Q: How can a small helical binder grip a site where nonpolar side chains, proline-rich loops and exposed backbone lie among charged residues? The target is the probable L-asparaginase (ansA) of Deinococcus radiodurans.

Target sequence: MPASLPRLALIHTGGTIASRPSPDGRGLTPQTPPALPGLEGVQVSEHQPFNLPSPHVTPAHMQQLAHLIEQLAGGHDAVVVTHGTDTLEETAFFLHLCLPAGLPVVLTGSMRHAEEVSWDGPGNLLDAAQVALCPQTAGRGPLVVFGGDIFDARTVTKVHTSAVDAFGGYPGPIGRIDRTAAGPQVHYFARPEPRPTFRPVTLERRVEILYAYAGWQGEGYAGALERADGLVIAALGTGNLPPELLPLIAATDKPVVLATRTHAGPILPVYGYAGGGATLVEAGAIPASFLNAHKARLLLLVLLNLGASREDIRRVFTQGVF

Starting minibinder, 80 residues: SDETLRRLIMEAMFLIYEATELLDKGDPQTAIKMLQEALDTAQDAISEAEELGNPELIEYAEELVDYAQELLEEARQRLE

Predicted complex (target, then binder):
């Protein structure tokens, strides 16, 4: 039998790439996105499990998307997901945690809509499709492609509110796609790494985020801890908090994960003053490694829904088993 | 029980991860031992998931078995 053409599933979920100015002048509203321009020699199927601005996307929507991708896996060689940019990095990380290895999944979106000069939707869509079909992409887990950069789902974040080049993260992209006279060329700077897959059946557990600031004395901590199964604190610098938090963290058996409010860099629990990161970890806090607060929240949510013990949660975060 | 199943899944995942680290460090012989334990643990998880009647967890445990077997073949090739 002749070899079949590559099969690409294009899954639309909403965002600016799927939005147009409303006729009544009230701003952007969700619309049907433009179809991906045809790739020669590729069969494209289109799917739309929901059509939401990304601030309306929830972990339940992310799980619905993961289930759809698993259903499509047997009939497709790659998946591209269009997504609004405000929570794209959270959906990418959820899929990274919860999808089995093997099937390439690439997420993208746009900072501009179709009626803007130099809108970035078509370029990002084409780049995402070409990266997803590249043989070297297999086994890397879900990726974010934006502005020709290829990002790991664990580290990518939106670093600017309005620039077309809005995505970055620490330590930066893991590859690029560039167009040459011989066609598109995909380069990766690192080899794929093995990782676990987490499959929570439900997402009923609750994780809340608290944000540290100068002069914070723990306002809101007791209430959040009462309501939640675990907490994430966006801490100061390398994972430091005001001294009032130290006895509060020492007093609970619930997991308390330290991320940083700092733009980039890992938790480094080296300070020994009251509320310094070393004292917090000694008291039982869990450093978030390189994960920002909202990605640490997703990982903690998934682990709690799997019934992981506090010591399992610590091991996953501190050994980077994600 | 559900709690037993979750513990077996987490244990198998940790054994697989530790084995991948050992392969990266050039110790395939220790990795093989951990992968054999991971296979046994994941097979116990399949039995627990079947007793509970949860097809999604059966599939998850079977995926752990498949992955451990792939790594075991890789580790044995590196030992040769």
């Amino acid at each position: 039998m002749p070899a079949s053409l590559p099969r690409l599933a294009l899954i639309h979920t909403g965002g600016t790439i799927a939005s147009r100015p409303s006729p009544d002048g009230r701003g952007l509203t969700p619309q049907t996105p433009p179809a991906l321009p045809g790739l020669e020699g590729v069969q494209v199927s289109e799917h739309q499990p929901f059509n939401l601005p990304s601030p309306h996307v929830t972990p339940a929507h992310m799980q619905q998307l993961a289930h759809l991708i698993e259903q499509l896996a047997g009939g497709h060689d790659a998946v591209v997901v269009t997504h609004g940019t405000d929570t794209l990095e959270e959906t990418a990380f959820f899929l990274h945690l919860c999808l089995p290895a093997g099937l390439p999944v690439v997420l993208t979106g746009s900072m501009r809509h179709a009626e803007e000069v130099s809108w970035d939707g078509p370029g990002n869509l084409l780049d995402a499709a070409q990266v997803a079909l590249c043989p070297q992409t297999a086994g890397r887990g879900p990726l974010v492609v934006f502005g020709g950069d290829i990002f790991d789902a664990r580290t990518v974040t939106k670093v600017h509110t309005s620039a077309v080049d809005a995505f970055g993260g620490y330590p930066g992209p893991i590859g690029r796609i560039d167009r040459t006279a011989a066609g598109p060329q995909v380069h990766y700077f690192a080899r794929p790494e093995p990782r676990p897959t987490f499959r929570p059946v439900t997402l009923e557990r609750r994780v809340e985020i608290l944000y540290a600031y100068a002069g914070w004395q723990g306002e809101g901590y007791a209430g959040a801890l009462e309501r939640a199964d675990g907490l994430v604190i966006a801490a100061l610098g390398t994972g430091n908090l005001p001294p009032e938090l130290l006895p509060l963290i020492a007093a609970t058996d619930k997991p308390v994960v330290l991320a940083t409010r700092t733009h980039a860099g890992p938790i480094l629990p080296v300070y020994g003053y009251a509320g310094g990161g070393a004292t917090l970890v000694e008291a039982g806090a869990i450093p978030a490694s390189f994960l920002n607060a909202h990605k640490a929240r997703l990982l903690l949510l998934v682990l709690l829904n799997l019934g992981a013990s506090r010591e399992d949660i610590r091991r996953v975060f501190t050994q980077g088993v994600f | 029980s559900d709690e037993t199943l979750r513990r077996l899944i987490m244990e198998a995942m940790f054994l697989i991860y530790e084995a991948t680290e050992l392969l990266d460090k050039g110790d395939p012989q220790t990795a093989i031992k951990m992968l054999q334990e991971a296979l046994d643990t994941a097979q116990d998880a399949i039995s627990e998931a079947e007793e509970l009647g949860n097809p999604e967890l059966i599939e998850y445990a079977e995926e752990l078995v498949d992955y451990a077997q792939e790594l075991l073949e890789e580790a044995r090739q590196r030992l040769e």

A: It has to cover nonpolar surface while leaving polar groups with partners or access to water. Here it approaches with helices 1 and 3. All structures and outcomes that follow are computed predictions, plausible but never confirmed by measurement. Each step is compared with the parent sequence, the best design up to that point.

Q: What does Y60→W do in the binder's helix 3?

A: Y60 lies against target T197, F198 and R199 and hydrogen-bonds to the T197 backbone. The variant ranks about level with the parent sequence, so tyrosine stays. Tryptophan keeps the hydrogen bond and trades packing against T197 for target L306, suggesting that either ring can serve.

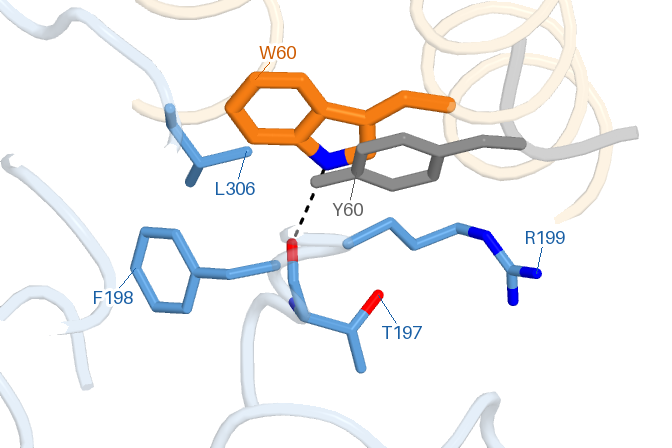
Y60→W beside target T197, F198, R199 and L306, with the old side chain gray, the new one orange and target residues blue. Throughout, dashed lines are the polar contacts of just the one model drawn; the description keeps to bonds found in a majority of the models.

Q: What about Y17→T together with E63→M?

A: Y17, in helix 1, touches target V321 and hydrogen-bonds to the backbone of target Q319. E63, in helix 3, forms a salt bridge with target R199 but sits near the like charge of target E70. The pair underperforms in silico and is dropped. No reliable binding arrangement emerges. Losing the tyrosine's reach may matter, but the two changes cannot be separated.

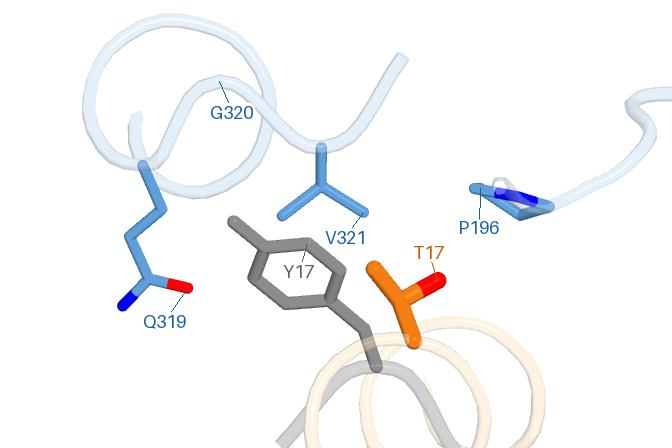
Y17→T with target P196, Q319, G320 and V321.

Q: And Y60→D with E63→Y?

A: These replace the ring lying along target T197 to R199 and the glutamate paired with R199. Predicted binding is weaker, and the parent sequence stands. Again the binder cannot be placed with confidence. A short, charged aspartate is plausibly a poor substitute for the ring, though either change could be responsible.

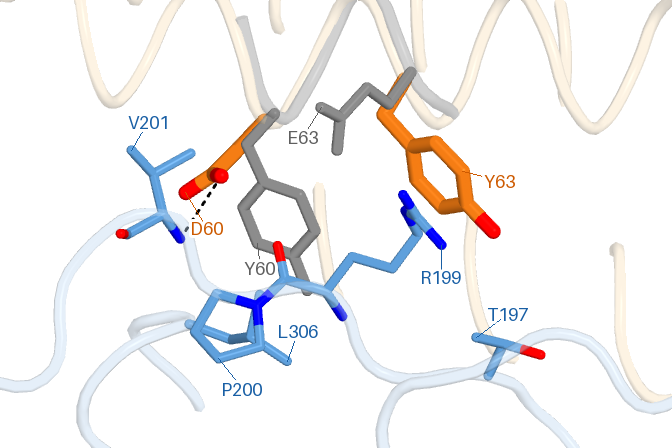
Y60→D and E63→Y near target T197, R199, V201 and L306, with the old binder laid onto the new pose.

Q: How does E63→W fare alongside Y67→M?

A: E63 still has its mixed electrostatic surroundings, while binder Y67 only grazes target P194. This variant ranks far higher and becomes the parent sequence. W63 rests against target T197 and R199, and M67 finds no consistent partner. A broad ring and relief from repulsion by target E70 may outweigh the lost salt bridge, but this step alone cannot assign the credit.

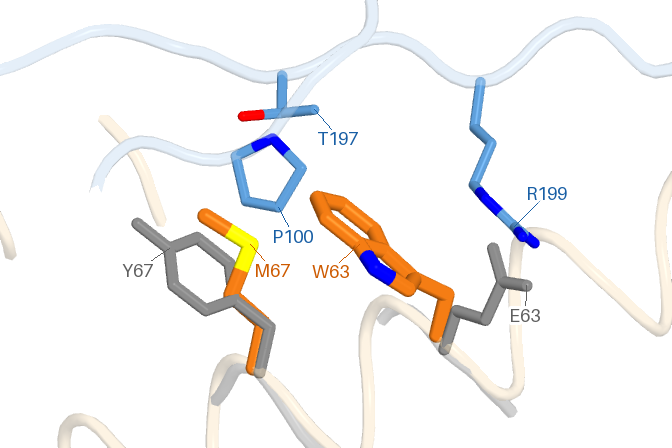
E63→W and Y67→M near target P100, T197 and R199, with the old binder superimposed on the new pose.

Q: What happens with T20→E in helix 1?

A: T20 now makes only glancing contact with target P194. The ranking is essentially unchanged, and threonine is kept. Glutamate lies more fully against that proline, apparently without any net benefit.

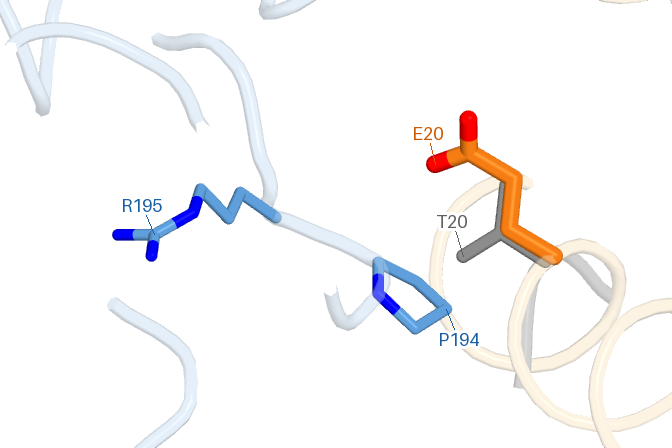
T20→E beside target P194 and R195.

Q: What does W63→S do?

A: It removes the indole from target T197 and R199. The variant scores below the parent sequence, so W63 stays. Serine hardly reaches R199, which suggests that the surface covered by the large ring contributes in its own right.

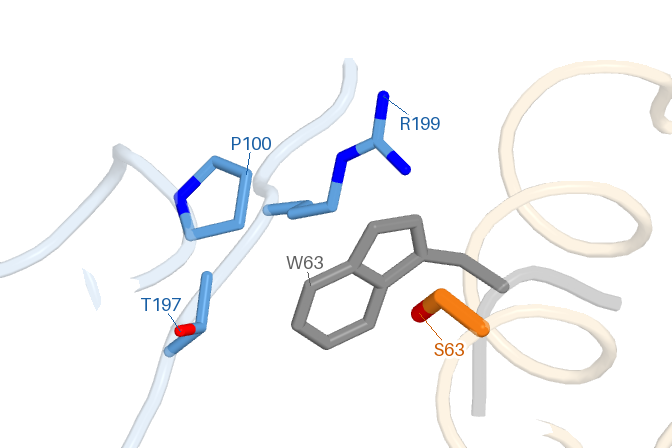
W63→S with target P100, T197 and R199.

Q: And T20→L?

A: This replaces the same threonine at the edge of target P194. It outperforms the parent sequence in silico and is carried forward. Leucine only brushes target P194 and R195, so the contacts do not explain the gain. Its greater preference for helices might help, although glutamate also favors helices and brings no improvement.

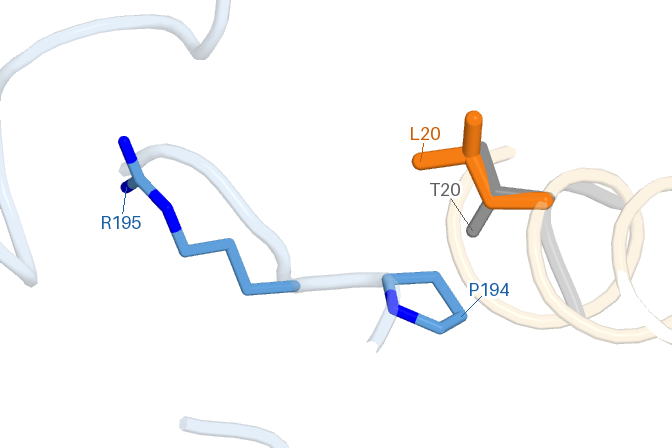
T20→L beside target P194 and R195.

Q: What follows from M10→N?

A: M10, in helix 1, sits against target A308 and D312. Predicted binding is far weaker, and the change is discarded. Asparagine scarcely meets target L306, and the binder adopts a different pose. A short polar amide probably cannot replace methionine's nonpolar packing, which may help position the whole helix.

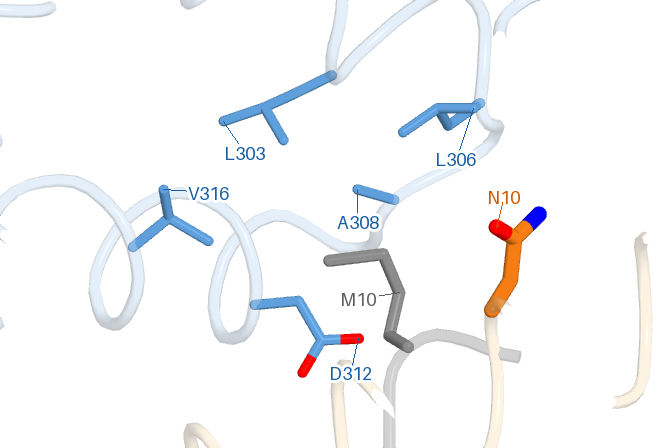
M10→N among target L303, L306, A308, D312 and V316.

Q: What if W63→E restores the starting residue?

A: In the current parent sequence, W63 contacts target P100, T197 and R199. The reversal ranks lower and is not kept. Glutamate regains the salt bridge with R199 but leaves P100 and T197. Since binder M67 is present in both designs, the comparison supports a real contribution from tryptophan, probably through broader packing.

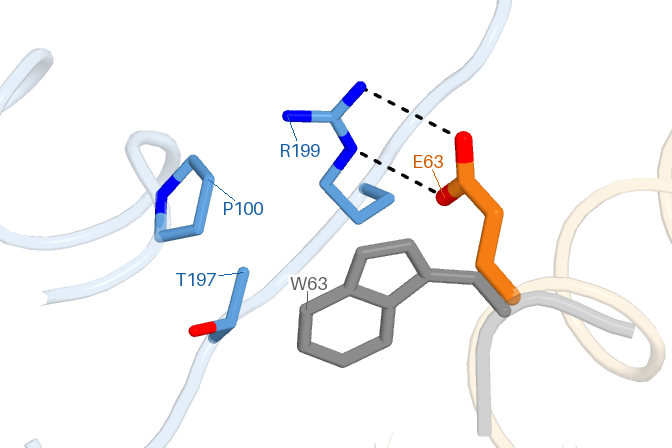
W63→E with target P100, T197 and R199.

Q: How about M10→F?

A: Methionine's partners are again target A308 and D312. Phenylalanine scores above it and joins the parent sequence. The ring retains both contacts and extends to target L303 and L306, so it likely fills this largely hydrophobic patch more completely.

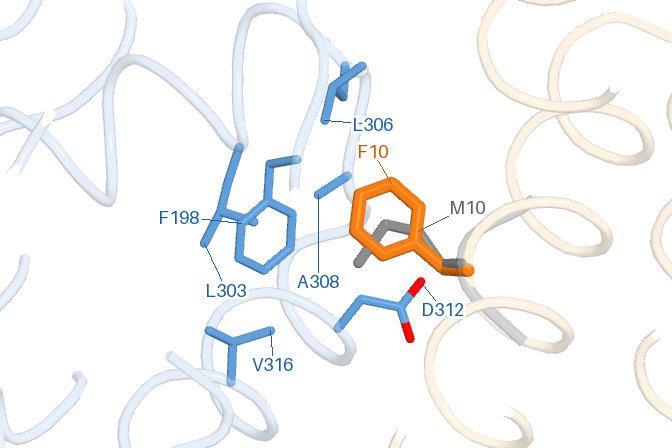
M10→F among target F198, L303, L306, A308, D312 and V316.

Q: What do M13→F and Y17→W do together?

A: They lie a turn apart on helix 1. M13 touches target F198 and V321, and Y17 now meets target R195, P196 and V321. Predicted binding is stronger, and both changes are carried forward. F13 adds target P196, W17 keeps the tyrosine's partners, and binder L20 settles against target P194 and R195. Larger rings may cover these loops better, though neither change is tested alone.

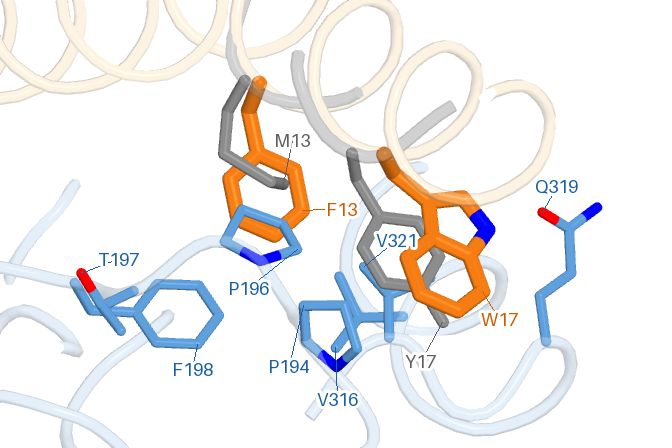
M13→F and Y17→W with target P194, P196, F198 and V321.

Q: What is the effect of F10→L?

A: F10 spans target L303, L306, A308 and D312. With leucine the design ranks far lower, so phenylalanine remains. L10 reaches only L306 and A308, the binder shifts, and its W17 and L20 lose target P196 and P194 respectively. Hydrophobicity alone seems insufficient here; reach and shape probably matter too.

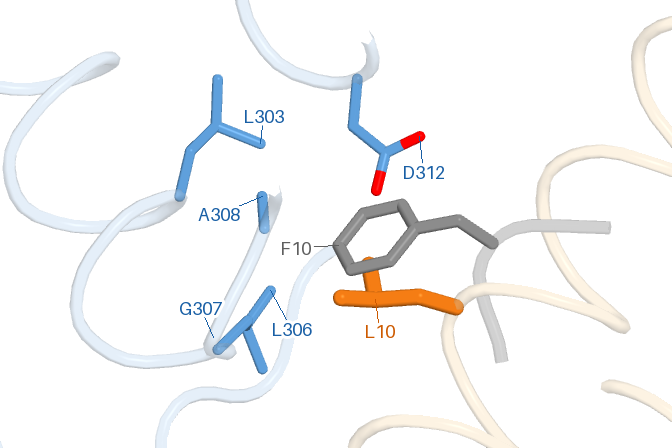
F10→L with target L303, L306, G307, A308 and D312.

Q: And W63→D?

A: W63 now lies against target E70, P100 and R199 and hydrogen-bonds to target T197. The variant underperforms by a wide margin in silico and is set aside. Aspartate contacts only R199, forming a salt bridge. As with glutamate, charge pairing apparently fails to make up for the missing ring.

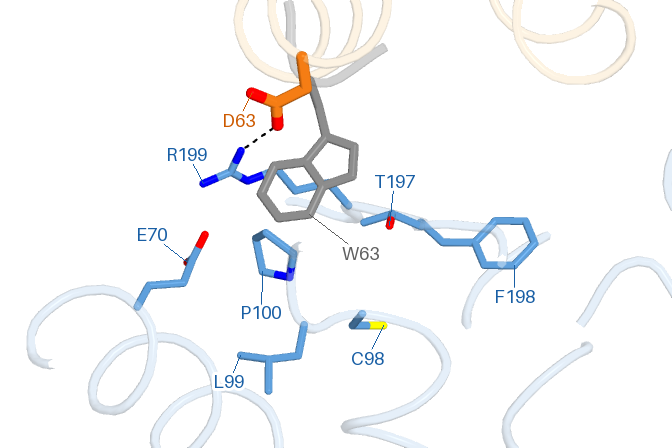
W63→D near target E70, P100, T197 and R199.

Q: What does F13→L do?

A: F13 rests on target P196, F198 and V321. The two designs score about the same, and the parent sequence keeps phenylalanine. Leucine reaches the same residues, suggesting that this position needs nonpolar bulk more than an aromatic ring.

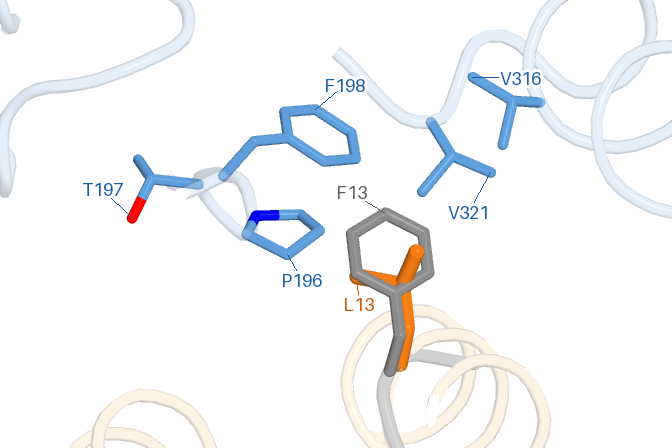
F13→L with target P196, F198, V316 and V321.

Q: Which design is best overall?

A: The one carrying M10→F, M13→F, Y17→W, T20→L, E63→W and Y67→M. It ranks far above the start, and its interface is predicted with confidence.

Final sequence: SDETLRRLIFEAFFLIWEALELLDKGDPQTAIKMLQEALDTAQDAISEAEELGNPELIEYAEWLVDMAQELLEEARQRLE

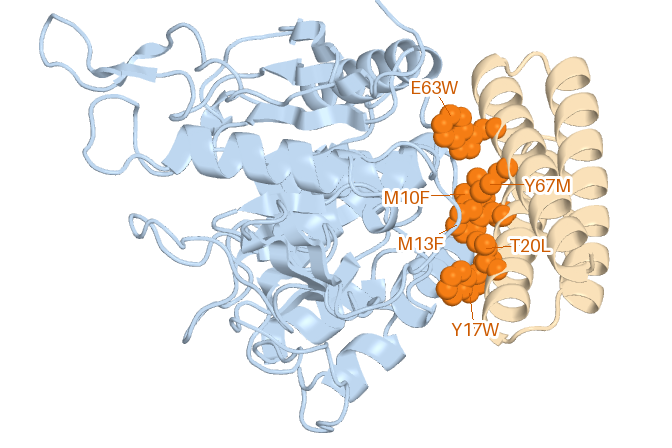
The whole final complex, with the target pale blue, the binder pale orange and side chains that differ from the start shown as orange spheres.

Q: What does this target want from a binder?

A: The predictions most clearly favor large aromatic side chains at binder positions 10 and 63: phenylalanine reaching target L303, L306 and A308, and tryptophan spread across target P100 and R199. Binder position 60 accepts tyrosine or tryptophan, each combining a ring with a hydrogen bond to the target's T197 backbone.

Along helix 1, they favor phenylalanine or leucine at 13 and leucine at 20. Tryptophan at 17 suits the surface around target P196 and V321, although its support comes only from a paired change, as does that for binder M67. Modelled salt bridges join binder E18, D24 and E59 to target R315, R191 and R199 respectively, but their individual value is untested.

The predictions argue against asparagine or leucine at binder position 10, and against serine or an acid at 63, even when that acid pairs with target R199. More tentatively, they disfavor replacing the binder's rings at 17 and 60 with small polar side chains.